Researcher: The binder covers a mostly helical surface, with adjoining loop residues, on the transcriptional regulator HTH-type FeoC domain-containing protein from Haematospirillum.

The target sequence is MNSLFAIRHCLQTYGPLSAADIAAHVNSTEEAVEPLIERWIAKGKARRITAPPPCGTRRGGCTTCPSVSVDLYEWV

The starting minibinder, 89 residues long, is GKKESSFKKELRDAMEDFRDAVDDAIEEKKKKHGLSKEEENALKKKAFKSMRSMFKRIKKSGPKTAKELNNIFERAFDELLAKIFNYNN

This is the structural model for those sequences.
């Protein structure tokens, strides 16, 4: 399950994506794709962007979002 | 034209990424199973021949979409990994 180049194309096409989004695009799991994404980052071809999560609750509006941010990945 | 220049840059970049991925795979096989210098050299030669053949095919067929390039590189890498993992057989 080496989707190294599928991940490359996915990032080039769709812009910033979470690991979950990338996994869905390549029909894989987050556990399988995360090491491959990290390989691209280590080579300077992709970068990690920390973005605030969406407000993490229901319709009732934004409650306190945790300090946890969602990592997005994009092709440089 | 400018399209051909952009395609050449993308192809070169993809070939560089492919070479790096192959080097990593060979190094991991060395770590896992050990390779003699002759086995390592044979593997590198096969990988180099595969890369050169792929480069010629892409240049011959002219500019390709990013999707088409991705498919070519993904298939070539999967095939090479199968050979690398089966080297001991």

Modeller: Every structure here, and every gain, loss or lack of change, is a computational estimate rather than a measurement. Acidic residues on binder helix 1 form salt bridges with target Arg8, Arg39, Lys43 and Lys45. Binder Phe18, together with Phe73 and Phe77 from helix 3, gathers around target Phe5. This design is our first reference, meaning the best so far.

Researcher: What do the substitutions A25Y and K31E do?

Modeller: Neither original helix 1 residue has a steady target contact. Predicted binding is essentially unchanged, so the reference stays. Tyr25 rests against target Arg39 without evident benefit, and Glu31 finds no lasting partner.

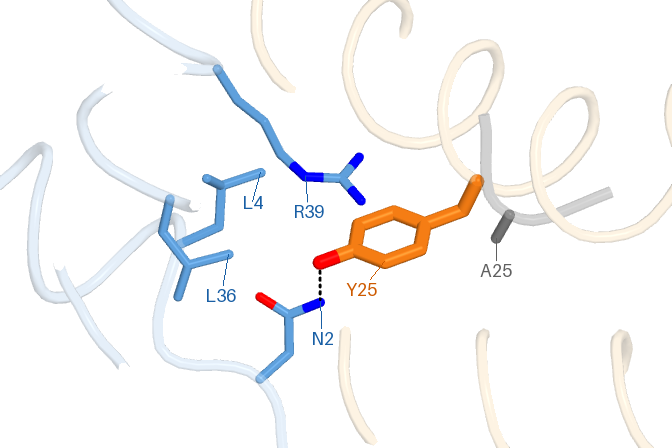
A25Y near target Asn2, Leu4 and Arg39, with the old side chain gray, the new one orange and target residues blue. The close-ups each come from a single predicted structure, whose polar contacts are dashed; a bond that most other predictions lack is treated as absent in the text.

Researcher: And A66Y with E74A, on helix 3?

Modeller: Ala66 grazes target His9, while Glu74 brushes target Ser3, Phe5 and Ala6. The design performs about like the reference in silico and is set aside. Both new side chains make only marginal contact, which may explain the indifference.

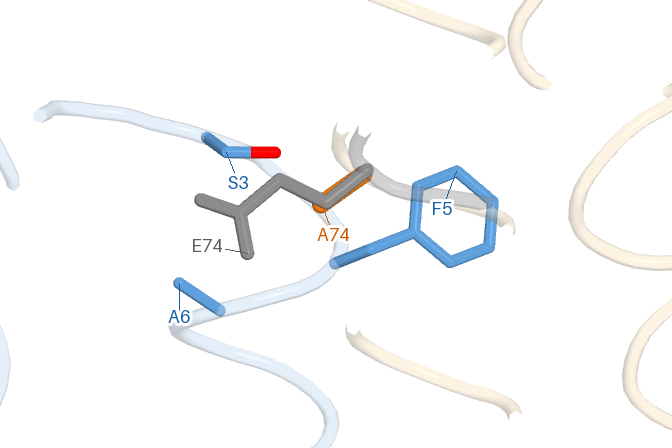
E74A beside target Ser3, Phe5 and Ala6.

Researcher: What about F77R, D78F and L81Q?

Modeller: On helix 3, Phe77 lies against target Phe5, and Asp78 and Leu81 just reach target Asn2. Predicted binding is greatly reduced, with no reliable placement of the binder. Putting a charge into the aromatic cluster is a plausible cause, though the three substitutions cannot be separated.

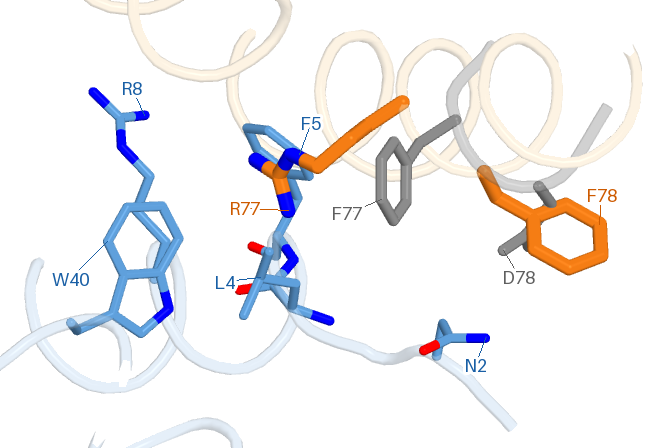
D78F and F77R laid onto the reference pose, near target Asn2, Leu4 and Phe5.

Researcher: How do D17E and V22A fare on helix 1?

Modeller: Asp17 forms salt bridges with target Arg8 and Lys45 and sits against target Trp40; Val22 has no steady target contact. This design underperforms badly in silico, and its pose is uncertain. Glutamate keeps the charge, but its extra length may fit less well. Shrinking Val22 could also loosen the binder's own packing.

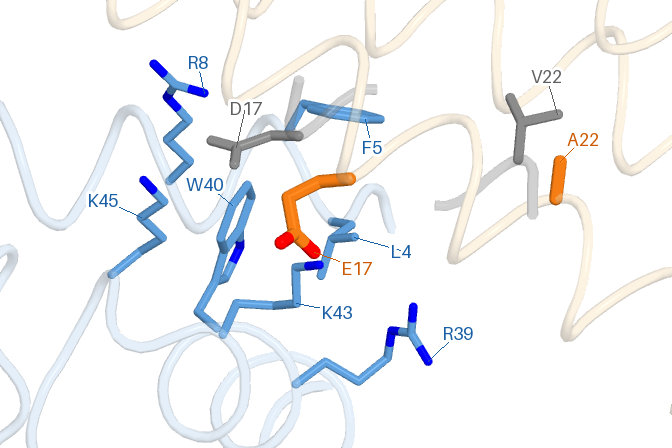
D17E and V22A with target Arg8, Trp40 and Lys45.

Researcher: What happens with A21F and E74N?

Modeller: Ala21, on helix 1, scarcely reaches target Leu4, and Glu74 only skims target Ser3, Phe5 and Ala6. The modelled interface improves, and both substitutions enter the reference. Phe21 nestles among target Leu4, Arg39, Trp40 and Lys43. Asn74 hydrogen-bonds to the backbone of target Asn2, Leu4 and Phe5. Elsewhere, binder Glu10 and Asn70 gain polar contacts with target Arg8. The ring probably fills space that alanine leaves empty, while the amide suits exposed backbone groups, but their shares of the gain are unknown.

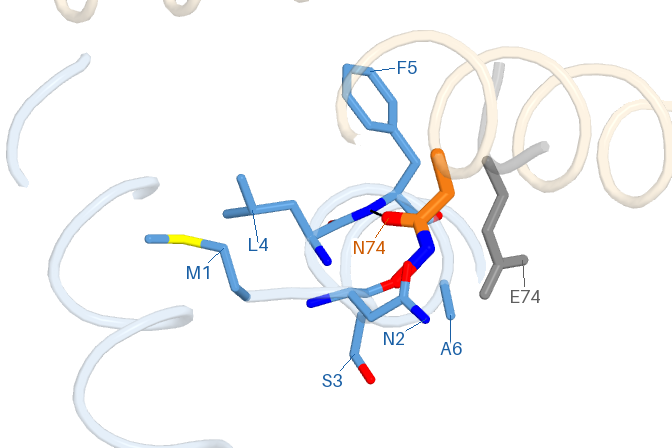
E74N alongside the target stretch from Met1 to Ala6.

Researcher: What of D17E combined with K49S and I58V?

Modeller: Asp17 still bridges target Arg8 and Lys45, whereas Lys49 and Ile58, on helix 2, have no stable target contact. By the model, this design is far less likely to bind, and no dependable pose emerges. Suspicion again falls on D17E, although the helix 2 changes might disturb the fold.

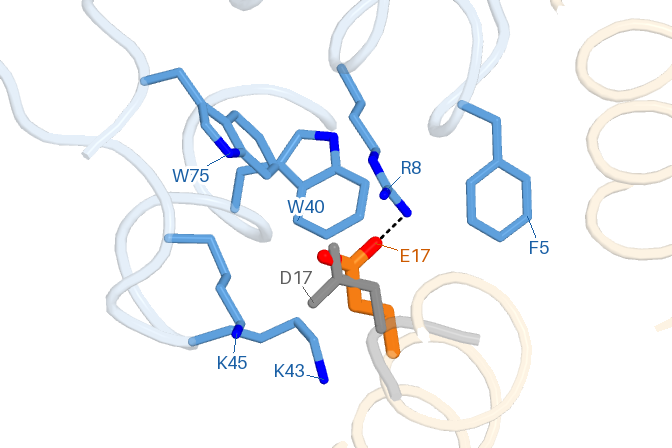
D17E among target Arg8, Trp40, Lys45 and Trp75.

Researcher: And A14L, N70H and D78N together?

Modeller: Ala14, on helix 1, lightly touches target Phe5 and Arg8. On helix 3, Asn70 meets target Phe5 and His9 and hydrogen-bonds to Arg8, while Asp78 hydrogen-bonds to target Asn2. The design outperforms the reference by a wide margin in silico and replaces it.

Leu14 now presses against target Phe5 and Arg8. His70 keeps the old contacts, lies along target Arg8 and adds a hydrogen bond to target Gln12. Asn78 contacts target Met1 and bonds to the Asn2 backbone. Binder Asp20 also gains a salt bridge to target Lys43, and Asn74 a bond to the backbone of target Ala6. Fuller packing around target Phe5 and Arg8 probably helps, though the credit belongs to the set.

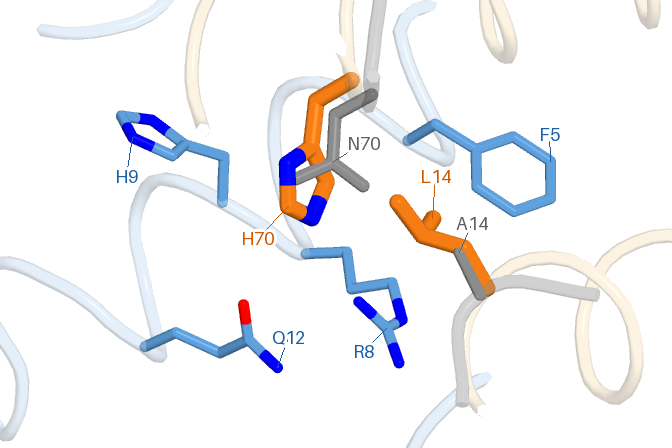
N70H and A14L with target Phe5, Arg8, His9 and Gln12.

Researcher: What follows from L14W, D17V and D24F?

Modeller: Leu14 covers target Phe5 and Arg8, Asp17 pairs with target Arg8 and Lys45, and Asp24, further along helix 1, pairs with target Lys43. The modelled interface deteriorates sharply, leaving no trustworthy pose. Removing two acids that face basic residues is probably costly, and tryptophan may be too bulky at position 14.

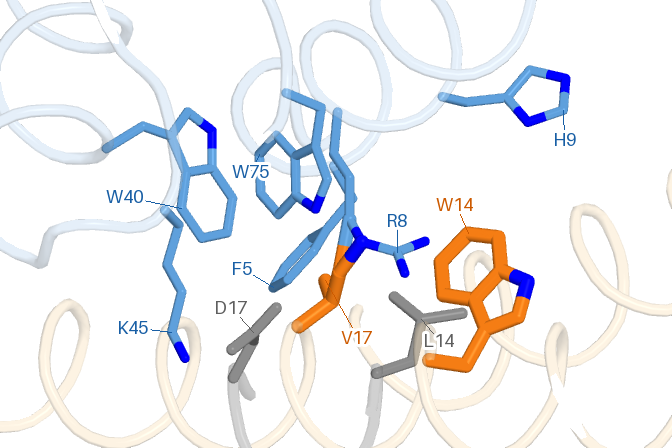
D17V and L14W near target Phe5, Arg8, Trp40 and Lys45.

Researcher: How about A66S, F73Y and N74L?

Modeller: Ala66 brushes target His9, Phe73 leans on target Phe5, and Asn74 bonds to the target's N-terminal backbone. The combination is predicted to weaken binding severely, and the binder's position is unresolved. Leucine's side chain cannot make those hydrogen bonds, and the tyrosine hydroxyl may be unwelcome in a nonpolar cluster.

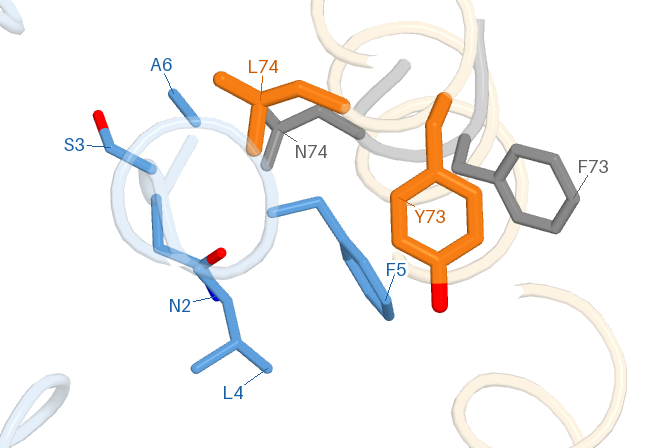
N74L and F73Y overlaid on the reference pose, beside target Asn2 through Ala6.

Researcher: What does tryptophan do in D17W and F73W?

Modeller: Asp17 links target Arg8 and Lys45, and Phe73 flanks target Phe5. Predicted binding drops steeply, without a credible bound arrangement. The likely costs are the lost negative charge and crowding by either large ring.

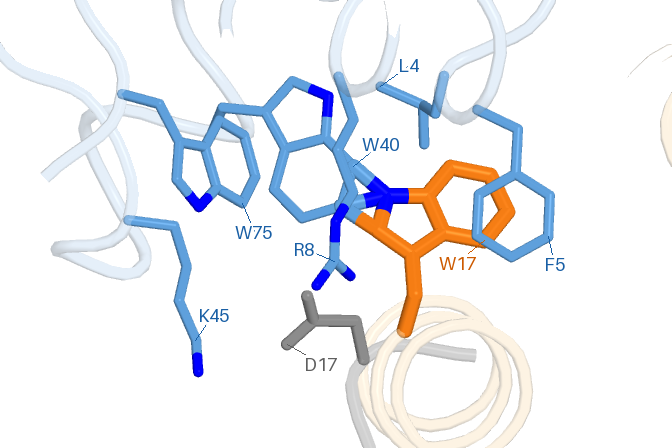
D17W with target Arg8, Trp40 and Lys45.

Researcher: And F21L with N74F?

Modeller: Phe21 contacts target Leu4, Arg39, Trp40 and Lys43, while Asn74 holds the target's N-terminal backbone. The model makes this design much less likely to bind and cannot place it reliably. Leucine may cover too little of the patch, and phenylalanine has no side-chain donor or acceptor to offer the backbone.

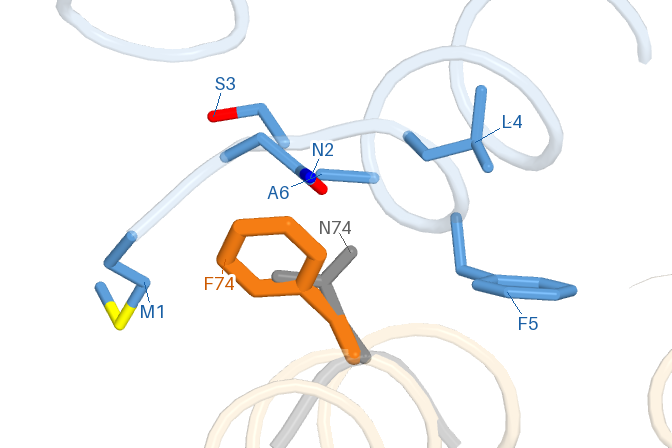
N74F superimposed on the reference pose, next to target Met1 through Ala6.

Researcher: What is the effect of L14M and D24N?

Modeller: Leu14 rests on target Phe5 and Arg8, and Asp24 forms a salt bridge with target Lys43. The design underperforms in silico. Met14 keeps leucine's partners, but Asn24 loses the bridge and merely grazes target Arg39. Binder Asp20 also loses its packing against target Lys43. A weaker hold on that lysine may be responsible, despite new salt bridges from binder Asp13 to target Arg8 and Lys45.

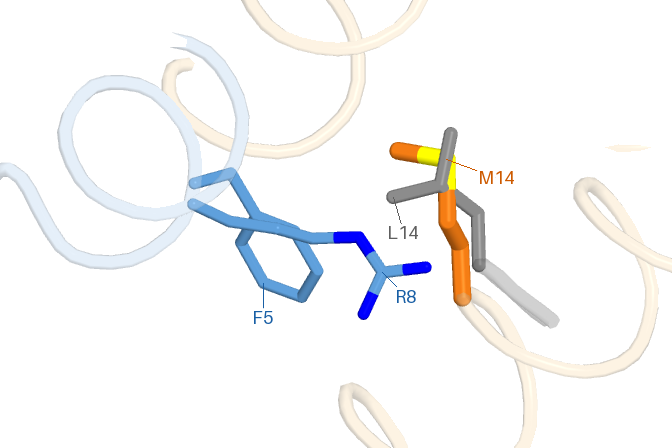
L14M beside target Phe5 and Arg8.

Researcher: How do F21Q, D24Y and K67Q compare?

Modeller: Phe21 occupies the patch around target Trp40, Asp24 pairs with target Lys43, and Lys67, on helix 3, lies against target His9. Predicted binding is heavily reduced, and the pose is too uncertain to read. Losing both an aromatic surface and a salt bridge could account for that.

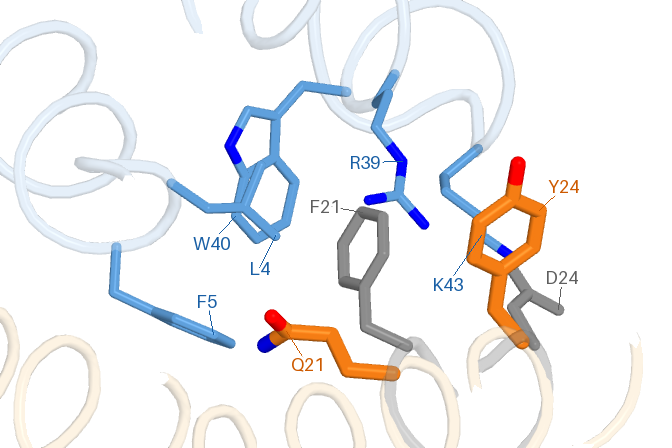
F21Q and D24Y laid onto the reference pose, near target Leu4, Arg39, Trp40 and Lys43.

Researcher: What about H70N and N74V?

Modeller: His70 touches target Phe5, Arg8, His9 and Gln12, and Asn74 bonds to the backbone of target Asn2, Leu4, Phe5 and Ala6. Here the modelled interface deteriorates greatly. Asn70 retains only target His9, while Val74 sits against target Phe5 and Ala6 without hydrogen bonds. The bridge from binder Asp20 to target Lys43 also disappears. Nonpolar contact seems a poor replacement for this polar network.

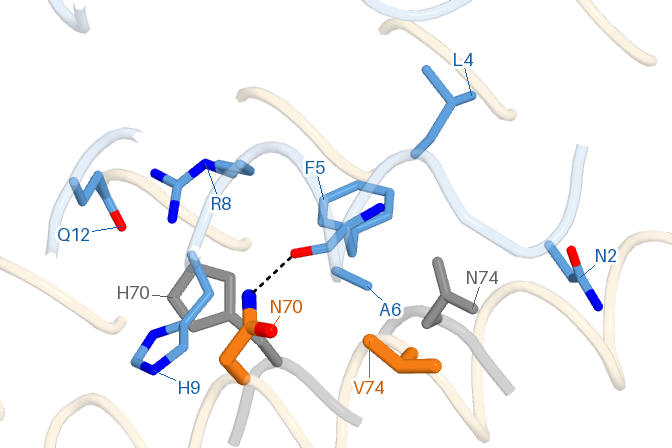
N74V and H70N with target Phe5, Ala6, Arg8, His9 and Gln12.

Researcher: And K8R with E10L, on helix 1?

Modeller: Binder Lys8 has no steady target contact. Glu10 forms a salt bridge with target Arg8 and a hydrogen bond with target Gln12. Predicted binding is improved, and this design becomes the reference. The binder's new Arg8 finds no lasting partner, and Leu10 only skims target Arg8 and Gln12, so the contacts do not explain the gain.

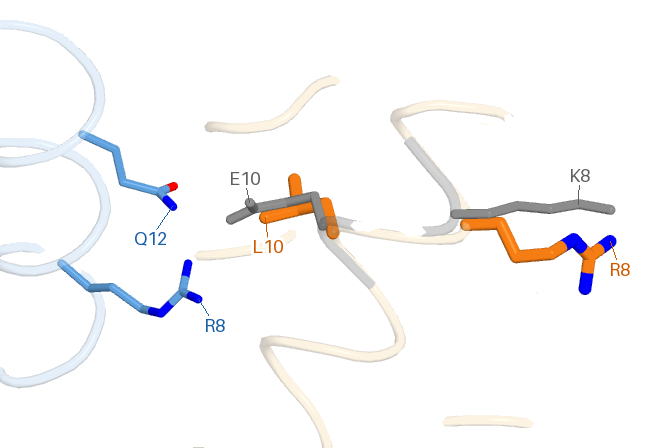
Binder substitutions E10L and K8R with target Arg8 and Gln12.

Researcher: What comes of A66Q, N74L and L81H?

Modeller: Ala66 and Leu81 lightly touch target His9 and Asn2, respectively, and Asn74 supplies its bonds to the target backbone. The design is less likely to bind, by the model. Leu74 stays against target Ser3 and Phe5 but loses those bonds, which is the likeliest cause. Gln66 remains marginal, His81 makes no steady contact, and binder His70 loses its packing with target Phe5.

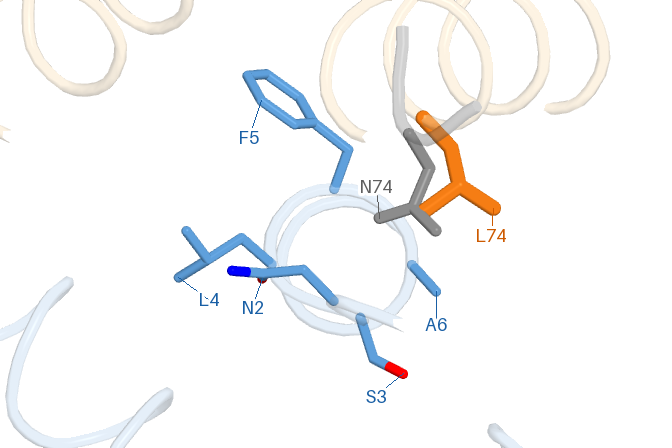
N74L beside target Asn2, Ser3, Leu4, Phe5 and Ala6.

Researcher: How does D17E fare alongside A25Y?

Modeller: Asp17 bridges target Arg8 and Lys45 and touches Trp40; Ala25 has no stable target contact. The pair is predicted to weaken binding. Yet Glu17 keeps both bridges, Tyr25 hydrogen-bonds to target Asn2 and Arg39, and binder Glu28 gains a bridge to that arginine. Binder Asp20 loses packing with target Lys43, but the contacts offer no clear explanation. Since A25Y appears in an earlier neutral design, the longer acid is the likelier cost.

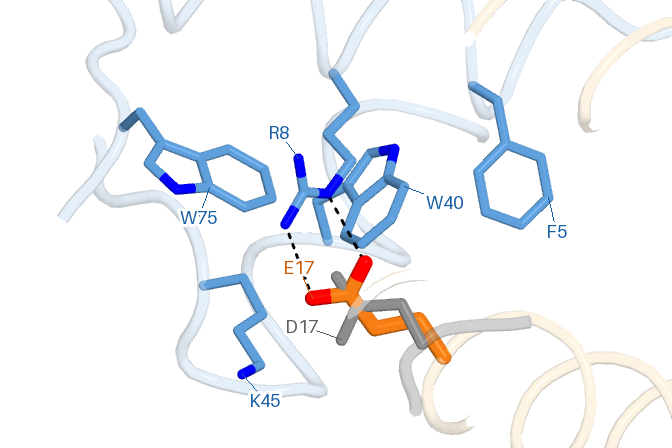
D17E near target Phe5, Arg8, Trp40 and Lys45.

Researcher: Which design is best overall?

Modeller: The one carrying K8R, E10L, A14L, A21F, N70H, E74N and D78N. It far outperforms the start in silico, and its interface is predicted with confidence.

Its sequence is GKKESSFRKLLRDLMEDFRDFVDDAIEEKKKKHGLSKEEENALKKKAFKSMRSMFKRIKKSGPKTAKELHNIFNRAFNELLAKIFNYNN

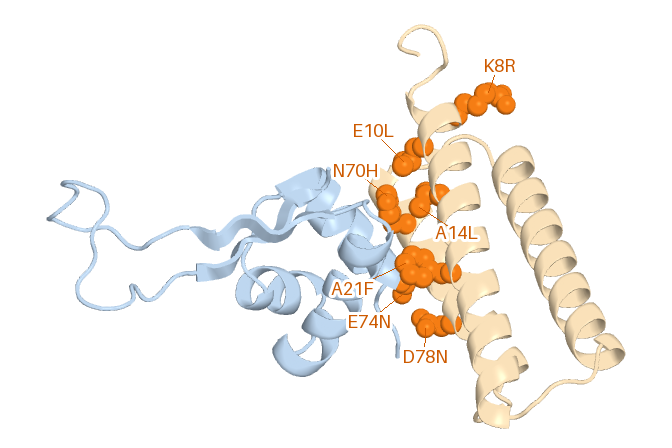
The final complex, with the target pale blue, the binder pale orange and side chains that differ from the start as orange spheres.

Researcher: What does this target want from a binder?

Modeller: The predictions favor nonpolar side chains around target Phe5, supplied by binder Leu14, Phe18, Phe73 and Phe77, plus an aromatic ring at position 21 against target Leu4, Arg39, Trp40 and Lys43. They favor acids facing the basic residues: a short aspartate at 17 for target Arg8 and Lys45, and aspartates at 20 and 24 for target Lys43. On helix 3, they prefer asparagines at 74 and 78 for the target's N-terminal backbone, and histidine at 70 to reach target Arg8, His9 and Gln12.

Predicted binding suffers in designs that lengthen or neutralize Asp17, remove the charge at 24, replace Asn74 with a hydrophobic residue, or alter the phenylalanines at 21, 73 or 77. Because the substitutions come in groups, each preference is an inference, with the most repeated support for keeping binder Asp17 and Asn74.